Student: Which surface of the DUF7352 domain-containing protein from Alcanivoracaceae does this nanobody cover?

The target sequence is MKTIHKHRLQTGSEVQKLKLSAEGVVREVTYSQQERLLYVWVEVPAGSLLESNQVERSFRVFMTGDGIPDHAVFAGTAIDMMRPEAYHIFELTE

The starting nanobody is QVQLVESGGGLVQAGGSLRLSCAASGSTSSFAYIGWYRQAPGKQRELVAAIEGNGVPVYADSVKGRFTISRGNAKNTVYLQMNSLSVEDTAVYYCAAQDPFLGSEDSGDYDVDYWGQGTQVTVSS

Predicted structure:
């Protein structure tokens, strides 16, 4: 059994760490105009709310044209239509 | 805005039972999950039990078989039936929920969007 959980990222360029399932797959990213932050929508196995089933995974937000490390894995792009801005979210693997 | 209001905490002897209630106010169609976290003195807050949006319950190993989470017939009410309580269950219990779409600026920690005020459960030996 699977479900979708929502996690937050800030729009800044720093490395950000989320506790989520090692088997979790980012399916979508969105921008919240109200909170001025990003959501990642992660498909996860049942039981992924238990901290014992979570690992720390690292993400960075890049702007269009930024240099991105070759090993980073694309997670998604979110658009703020109001500023406008495009946010490209990558997962940093070791 | 959604508010979570907890009740049912108190002092109970070891081996006893308590039932916690959480009533959600402020209309939302559903939560991605709703449930209970607890924090004992000197420890980090931990998940106790939750119901995910499709009604599947999740339990911490330490409470399986003793605690039961359920929804009430009333919209957005959840209960935690706590049986066979021990002194290790002493903690502040918080109702918590994730909005399926948006949160608020005050949502805070752990990707939880809404937190209750907490209710104290004390188990005496």
């Amino acid at each position: 059994m699977k479900t979708i959980h929502k996690h937050r990222l800030q729009t800044g360029s720093e490395v950000q760490k989320l506790k989520l399932s090692a088997e979790g797959v980012v399916r979508e990213v969105t921008y919240s105009q109200q909170e001025r932050l990003l959501y990642v929508w992660v498909e996860v196995p049942a039981g992924s709310l238990l901290e014992s089933n979570q690992v720390e995974r690292s993400f960075r937000v890049f702007m269009t044209g930024d240099g991105i490390p070759d090993h980073a894995v694309f997670a998604g792009t979110a658009i703020d239509m109001m500023r406008p801005e495009a946010y490209h979210i990558f997962e940093l693997t070791e | 805005q959604v508010q979570l209001v907890e009740s049912g905490g108190g002092l109970v002897q070891a081996g006893g039972s308590l039932r916690l209630s959480c009533a959600a106010s402020g209309s939302t169609s559903s939560f991605a999950y709703i449930g209970w976290y607890r924090q004992a003195p000197g420890k980090q807050r931990e998940l106790v039990a939750a119901i995910e949006g499709n009604g599947v319950p999740v339990y911490a190993d330490s409470v399986k078989g003793r605690f039961t989470i359920s929804r009430g017939n009333a919209k957005n009410t959840v209960y935690l039936q706590m049986n066979s309580l021990s002194v290790e269950d002493t903690a502040v219990y918080y109702c918590a929920a994730q909005d399926p779409f948006l949160g608020s600026e005050d949502s805070g920690d752990y990707d939880v969007d809404y937190w209750g005020q907490g209710t104290q459960v004390t188990v005496s030996s």

Tutor: It covers the target's N-terminal strand around His5 to Arg8, nearby Glu35 and Tyr39, and a loop carrying Gly47, Leu49 and Leu50. These structures and all effects on binding come from computation, with nothing measured. Numbering runs sequentially along each chain, without an antibody scheme.

Student: What does alanine in place of the binder's Glu105 do?

Tutor: Predicted binding stays about the same, so the starting design remains the current lead. Neither residue holds a steady contact with the target from this CDR3 position.

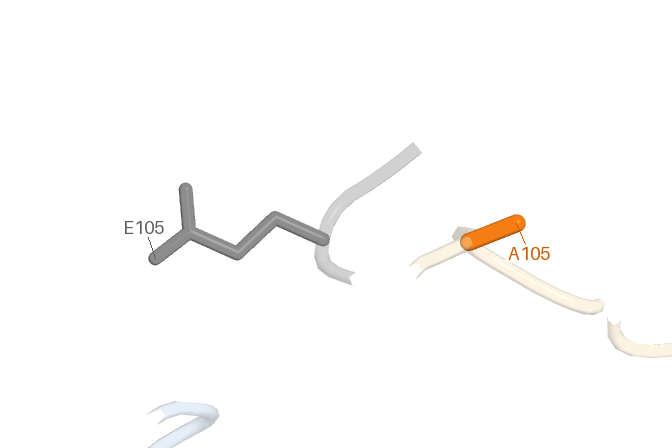
Alanine in place of Glu105, the old binder overlaid on the new pose with no target residue near enough to draw; close-ups show old side chains gray, new ones orange and target residues blue. Here and below, any dashes link polar atoms that lie close in one sampled model; a bond that most other predictions lack is treated as absent in the text.

Student: And tryptophan in place of Ser107, also in CDR3?

Tutor: The calculation disfavors it. Serine hydrogen-bonds to the target's Arg8, whereas the mutant cannot be placed reliably. A bulky indole may fit poorly where a small hydroxyl sits.

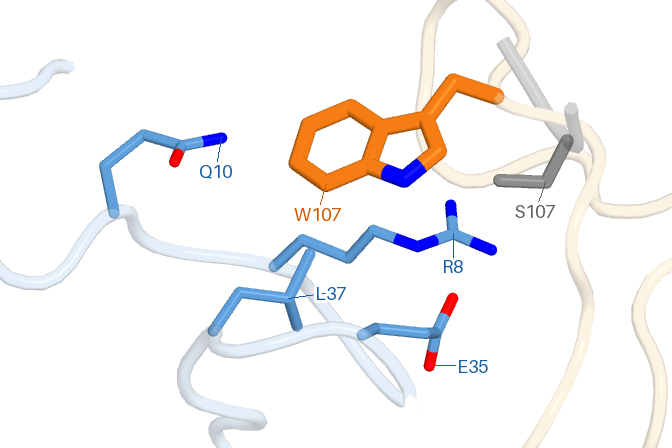
Tryptophan in place of Ser107, with target Arg8, Gln10, Glu35 and Leu37.

Student: What about isoleucine in place of Val58 in CDR2?

Tutor: The model rates them alike, and valine stays. Valine rests against the target's Gly47 and Leu50, isoleucine against Gly47 and Leu49, so the extra carbon seems only to trade one hydrophobic contact for another.

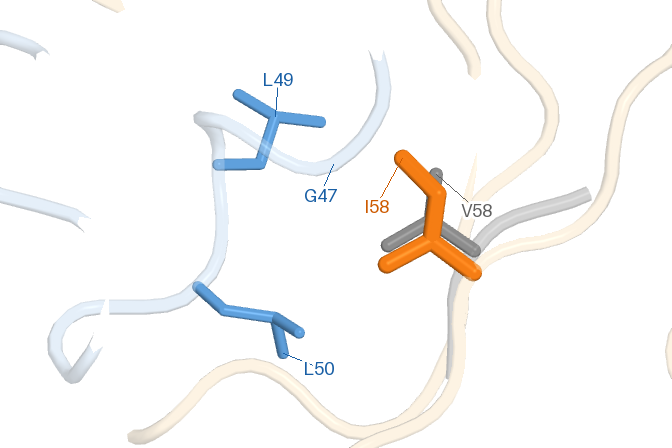
Isoleucine in place of Val58, with target Gly47, Leu49 and Leu50.

Student: How does asparagine in place of Gln98 fare?

Tutor: It is predicted to weaken binding. This CDR3 glutamine lies against the target's Lys6 and hydrogen-bonds to its backbone. The mutant's pose is uncertain, but the same amide on a shorter side chain may fail to reach.

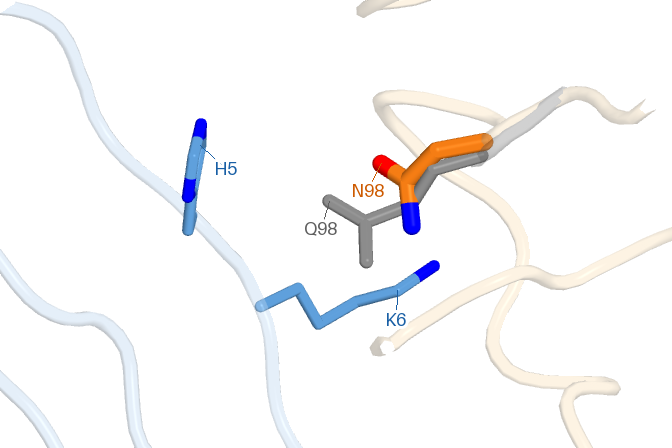
Asparagine in place of Gln98, with target His5 and Lys6.

Student: And histidine in place of Ser104 in CDR3?

Tutor: It is neutral in the calculation and is not kept. Serine's backbone hydrogen bond to the target's Glu35 gives way to glancing contacts with Gln34 and Glu35. The binder's Leu102 gains packing against target Tyr39, perhaps compensating.

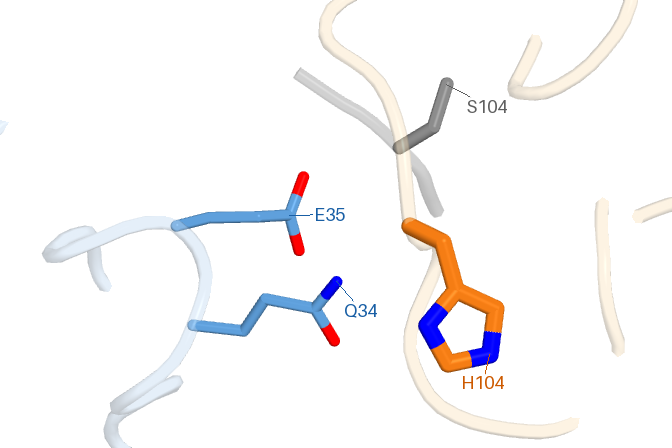
Histidine in place of Ser104, with target Gln34 and Glu35.

Student: What happens with tyrosine in place of Asp113?

Tutor: That is predicted to destabilize the complex greatly. This CDR3 aspartate forms salt bridges with the target's Lys6 and Arg8. No dependable pose emerges with tyrosine, probably because a neutral ring cannot pair with those positive charges.

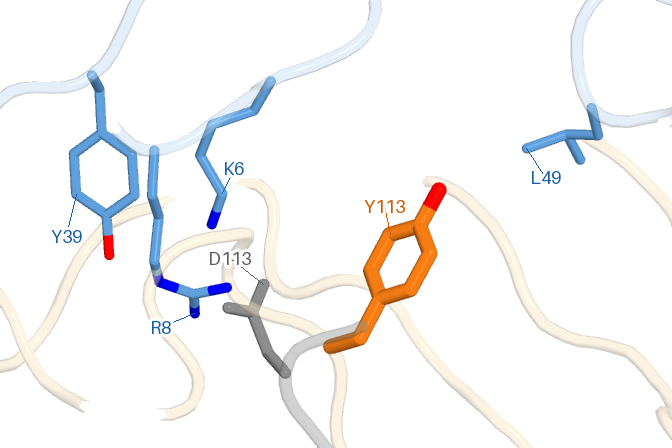
Tyrosine in place of Asp113, overlaid on the earlier pose, with target Lys6, Arg8, Tyr39 and Leu49.

Student: And serine in place of Asn54 in CDR2?

Tutor: Predicted binding hardly moves, so asparagine stays. Either residue only grazes the target's Met1. The binder's Glu52 and Val56 pick up contacts with target Ala46, without evident benefit.

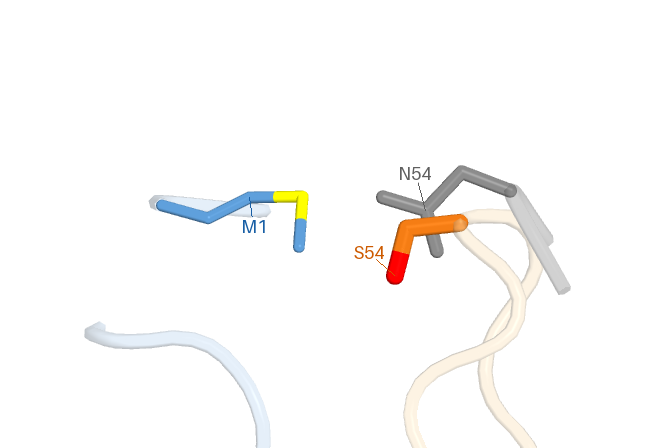
Serine in place of Asn54, with target Met1.

Student: What about phenylalanine in place of Glu52, in the same loop?

Tutor: By the model, this mutant is far less likely to bind. Glutamate hydrogen-bonds to the target's His5 and leans on Leu49. Phenylalanine leaves the pose unresolved, plausibly because it adds bulk and cannot supply that bond.

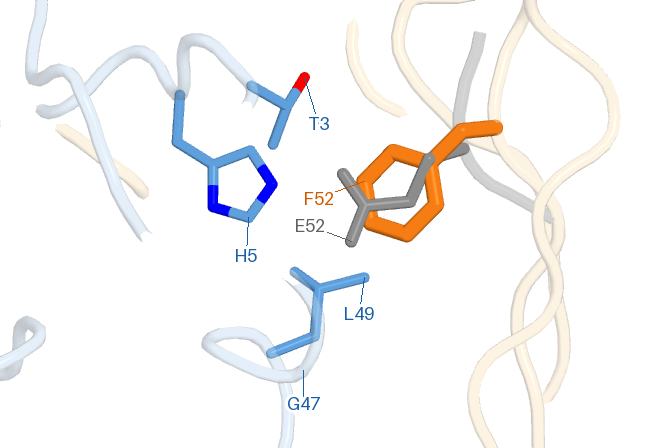
Phenylalanine in place of Glu52, overlaid on the earlier pose, with target Thr3, His5, Gly47 and Leu49.

Student: How about asparagine in place of Tyr110 in CDR3?

Tutor: The calculation favors it, and this mutant becomes the current lead. Neither residue touches the target consistently here, so the contacts do not explain the gain.

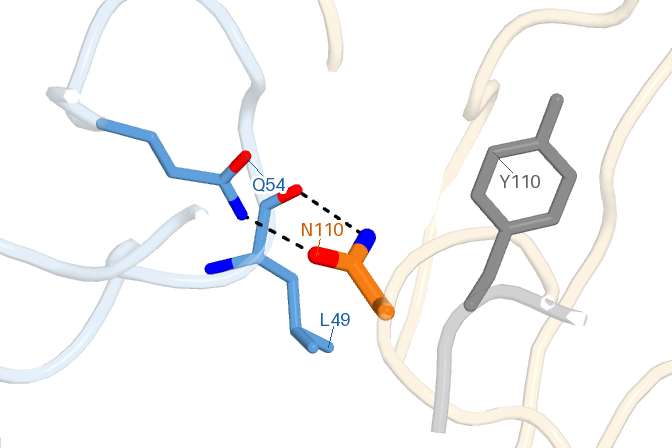
Asparagine in place of Tyr110, with target Leu49 and Gln54.

Student: And glutamate in place of Ser104?

Tutor: It is predicted to strengthen binding and joins Asn110 in the current lead. Just before this substitution, serine makes a backbone hydrogen bond to the target's Arg8; glutamate merely brushes target Glu35. Added negative charge might suit the basic strand, but no direct contact accounts for the result.

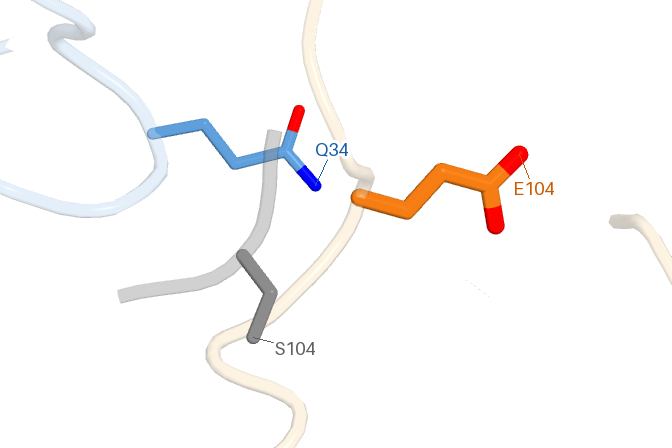
Glutamate in place of Ser104, the old binder overlaid on the new pose, with target Gln34.

Student: What does leucine in place of Asp111 do in CDR3?

Tutor: It is predicted to destabilize the complex. Leucine keeps aspartate's packing against the target's His7 but loses the hydrogen bond to it, while the binder's Ser107 regains one to target Arg8. A greasy side chain may be ill suited to this polar spot.

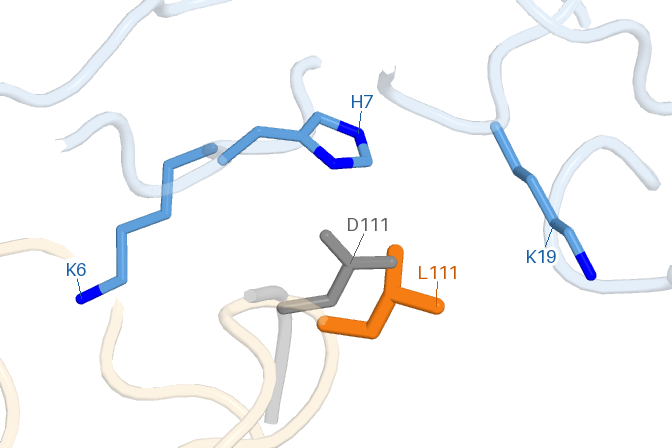
Leucine in place of Asp111, with target Lys6, His7 and Lys19.

Student: And phenylalanine in place of Asp113?

Tutor: The calculation strongly disfavors it. As with tyrosine, there is no trustworthy pose, and losing the salt bridges to the target's Lys6 and Arg8 is the likely cause.

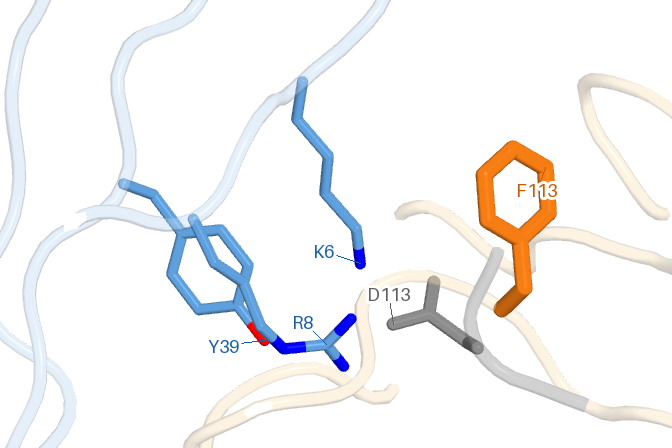
Phenylalanine in place of Asp113, overlaid on the earlier pose, with target Lys6, Arg8 and Tyr39.

Student: What about glycine in place of Tyr33 in CDR1?

Tutor: Binding is predicted to weaken sharply. Tyrosine nestles against the target's His5 and Leu49, spanning strand and loop. Glycine has no side chain to fill that space, which may be why the model cannot settle on a pose.

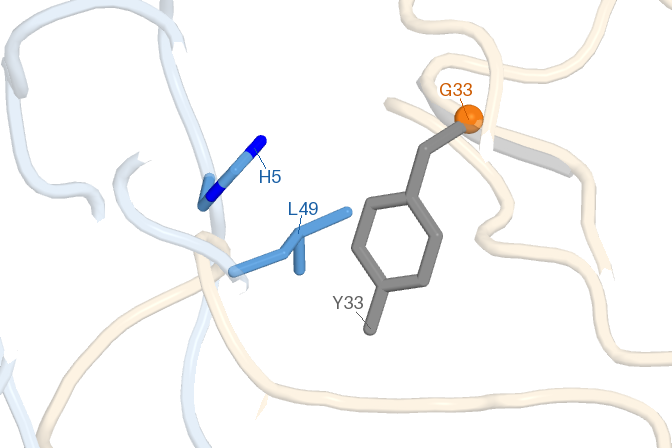
Glycine in place of Tyr33, overlaid on the earlier pose, with target His5 and Leu49.

Student: How does glutamine in place of Glu52 fare?

Tutor: It is much less likely to bind, by the model. In the current lead, glutamate hydrogen-bonds to the backbone of the target's Gly47 and contacts Leu49; the mutant has no reliable placement. Glutamine is nearly the same size, so the carboxylate, missing from phenylalanine too, appears to matter.

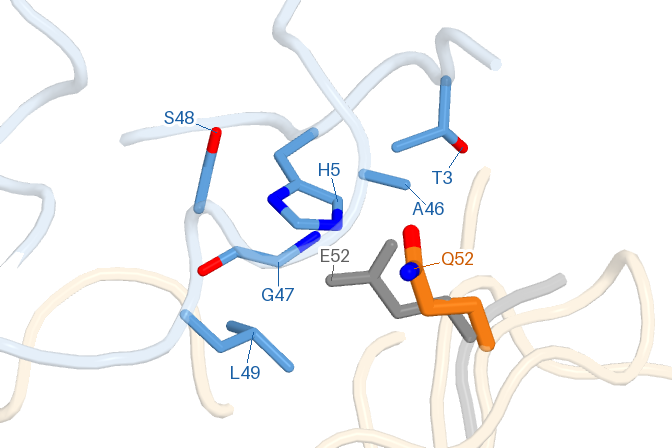
Glutamine in place of Glu52, overlaid on the earlier pose, with target Thr3, His5 and Ala46 to Leu49.

Student: And serine in place of Asp111?

Tutor: This is predicted to stabilize the complex, and the current lead takes it alongside Glu104 and Asn110. Serine gives up aspartate's bond and packing with the target's His7, only skimming Lys6, His7 and Arg8. However, the binder's Asn110 gains a hydrogen bond to target His7, and its Glu52 gains one to target His5. A small polar residue may let neighbors settle in a way leucine does not.

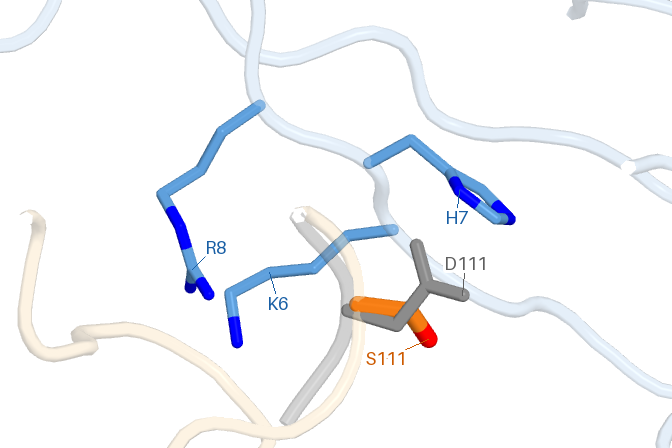
Serine in place of Asp111, with target Lys6, His7 and Arg8.

Student: What happens with phenylalanine in place of Leu102 in CDR3?

Tutor: The calculation shows no real preference, so leucine stays. Both bond to the target's Lys6 through their backbone, which may explain the tolerance. A new backbone hydrogen bond from binder Glu104 to target Glu35 brings no clear gain.

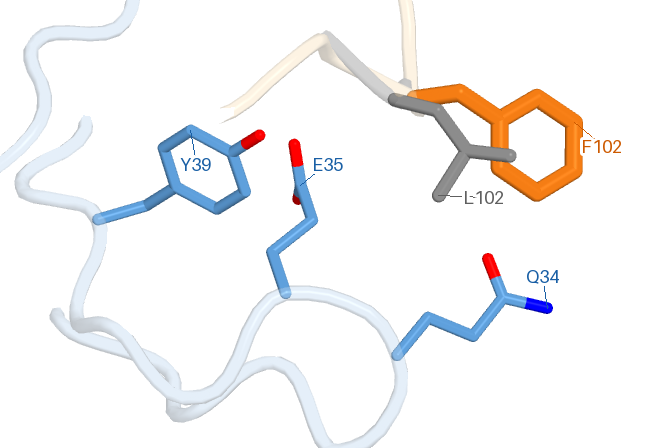
Phenylalanine in place of Leu102, with target Gln34, Glu35 and Tyr39.

Student: And lysine in place of Asp113?

Tutor: It is predicted to weaken binding severely. Aspartate's salt bridges give way to an uncertain pose, and a positive charge would presumably repel the target's Lys6 and Arg8.

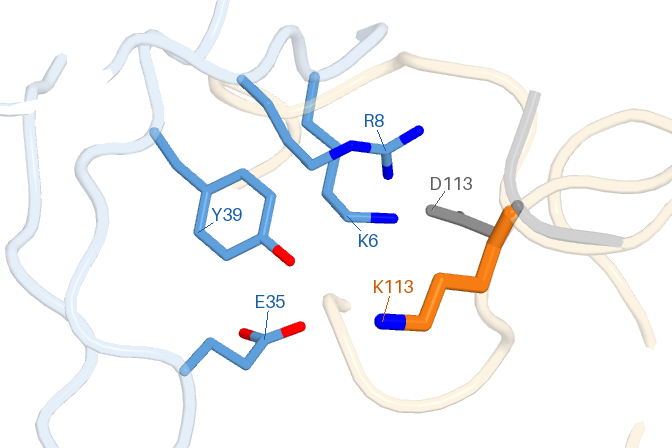
Lysine in place of Asp113, overlaid on the earlier pose, with target Lys6, Arg8, Glu35 and Tyr39.

Student: What does alanine in place of Glu105 do in the current lead?

Tutor: Predicted binding is again essentially unchanged, and glutamate stays. It now lies against the target's Leu37, while alanine lies against Glu35. Neither contact seems decisive.

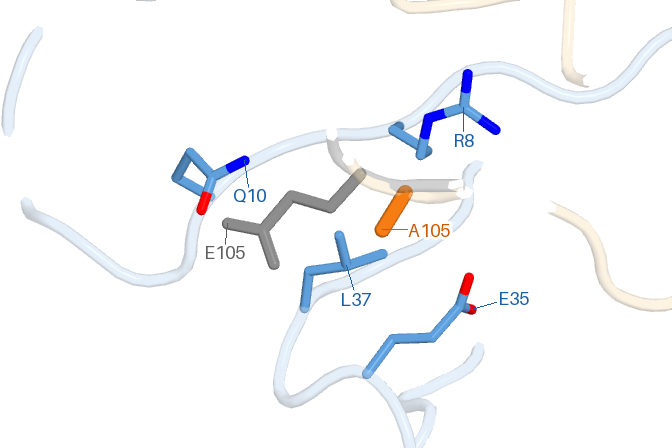
Alanine in place of Glu105, with target Arg8, Gln10, Glu35 and Leu37.

Student: And histidine in place of Tyr33?

Tutor: That is heavily disfavored by the calculation. Tyrosine's packing against the target's His5 and Leu49 gives way to no convincing pose. Histidine is aromatic too, but may be too small or too polar to stand in.

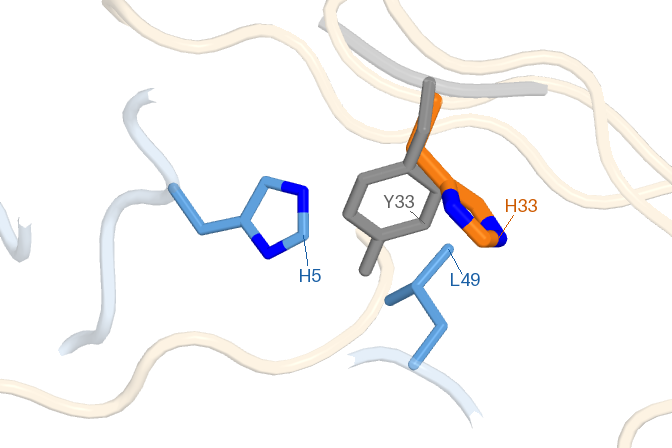
Histidine in place of Tyr33, overlaid on the earlier pose, with target His5 and Leu49.

Student: Which design comes out best overall?

Tutor: The one with glutamate in place of Ser104, asparagine in place of Tyr110 and serine in place of Asp111. By the model, it is far more likely to bind than the start, though confidence in its interface is moderate.

Its sequence is QVQLVESGGGLVQAGGSLRLSCAASGSTSSFAYIGWYRQAPGKQRELVAAIEGNGVPVYADSVKGRFTISRGNAKNTVYLQMNSLSVEDTAVYYCAAQDPFLGEEDSGDNSVDYWGQGTQVTVSS

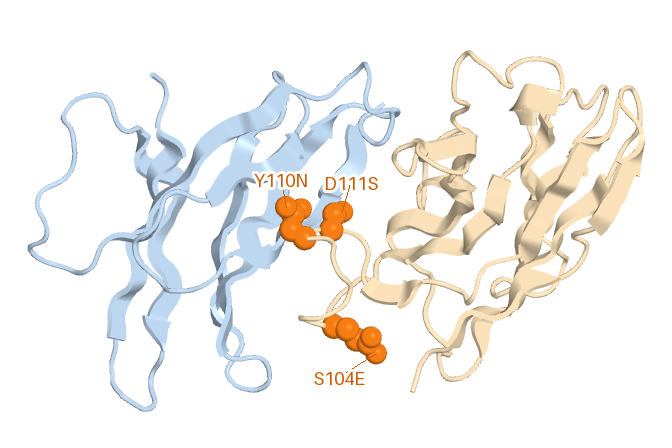
The whole final complex, with the target pale blue, the binder pale orange and side chains that differ from the start as orange spheres.

Student: So what does this target want from a binder?

Tutor: The predictions favor keeping three binder residues above all: acidic Asp113 against the target's Lys6 and Arg8, the carboxylate of Glu52 by target His5 and the Gly47 backbone, and the large ring of Tyr33 across target His5 and Leu49. They also favor Gln98, long enough to reach the backbone of target Lys6.

Elsewhere in CDR3, which makes many backbone hydrogen bonds, they favor compact polar side chains: Ser107 bonding to target Arg8, Asn110 bonding to target His7 and Arg8, and Ser111 beside it. Glu104 is favored for unclear reasons, while binder positions 54, 58, 102 and 105 tolerate the substitutions examined. The predictions argue against removing the negative charge at 52 or 113, shrinking 33 or 98, and putting bulky hydrophobic residues at 107 or 111.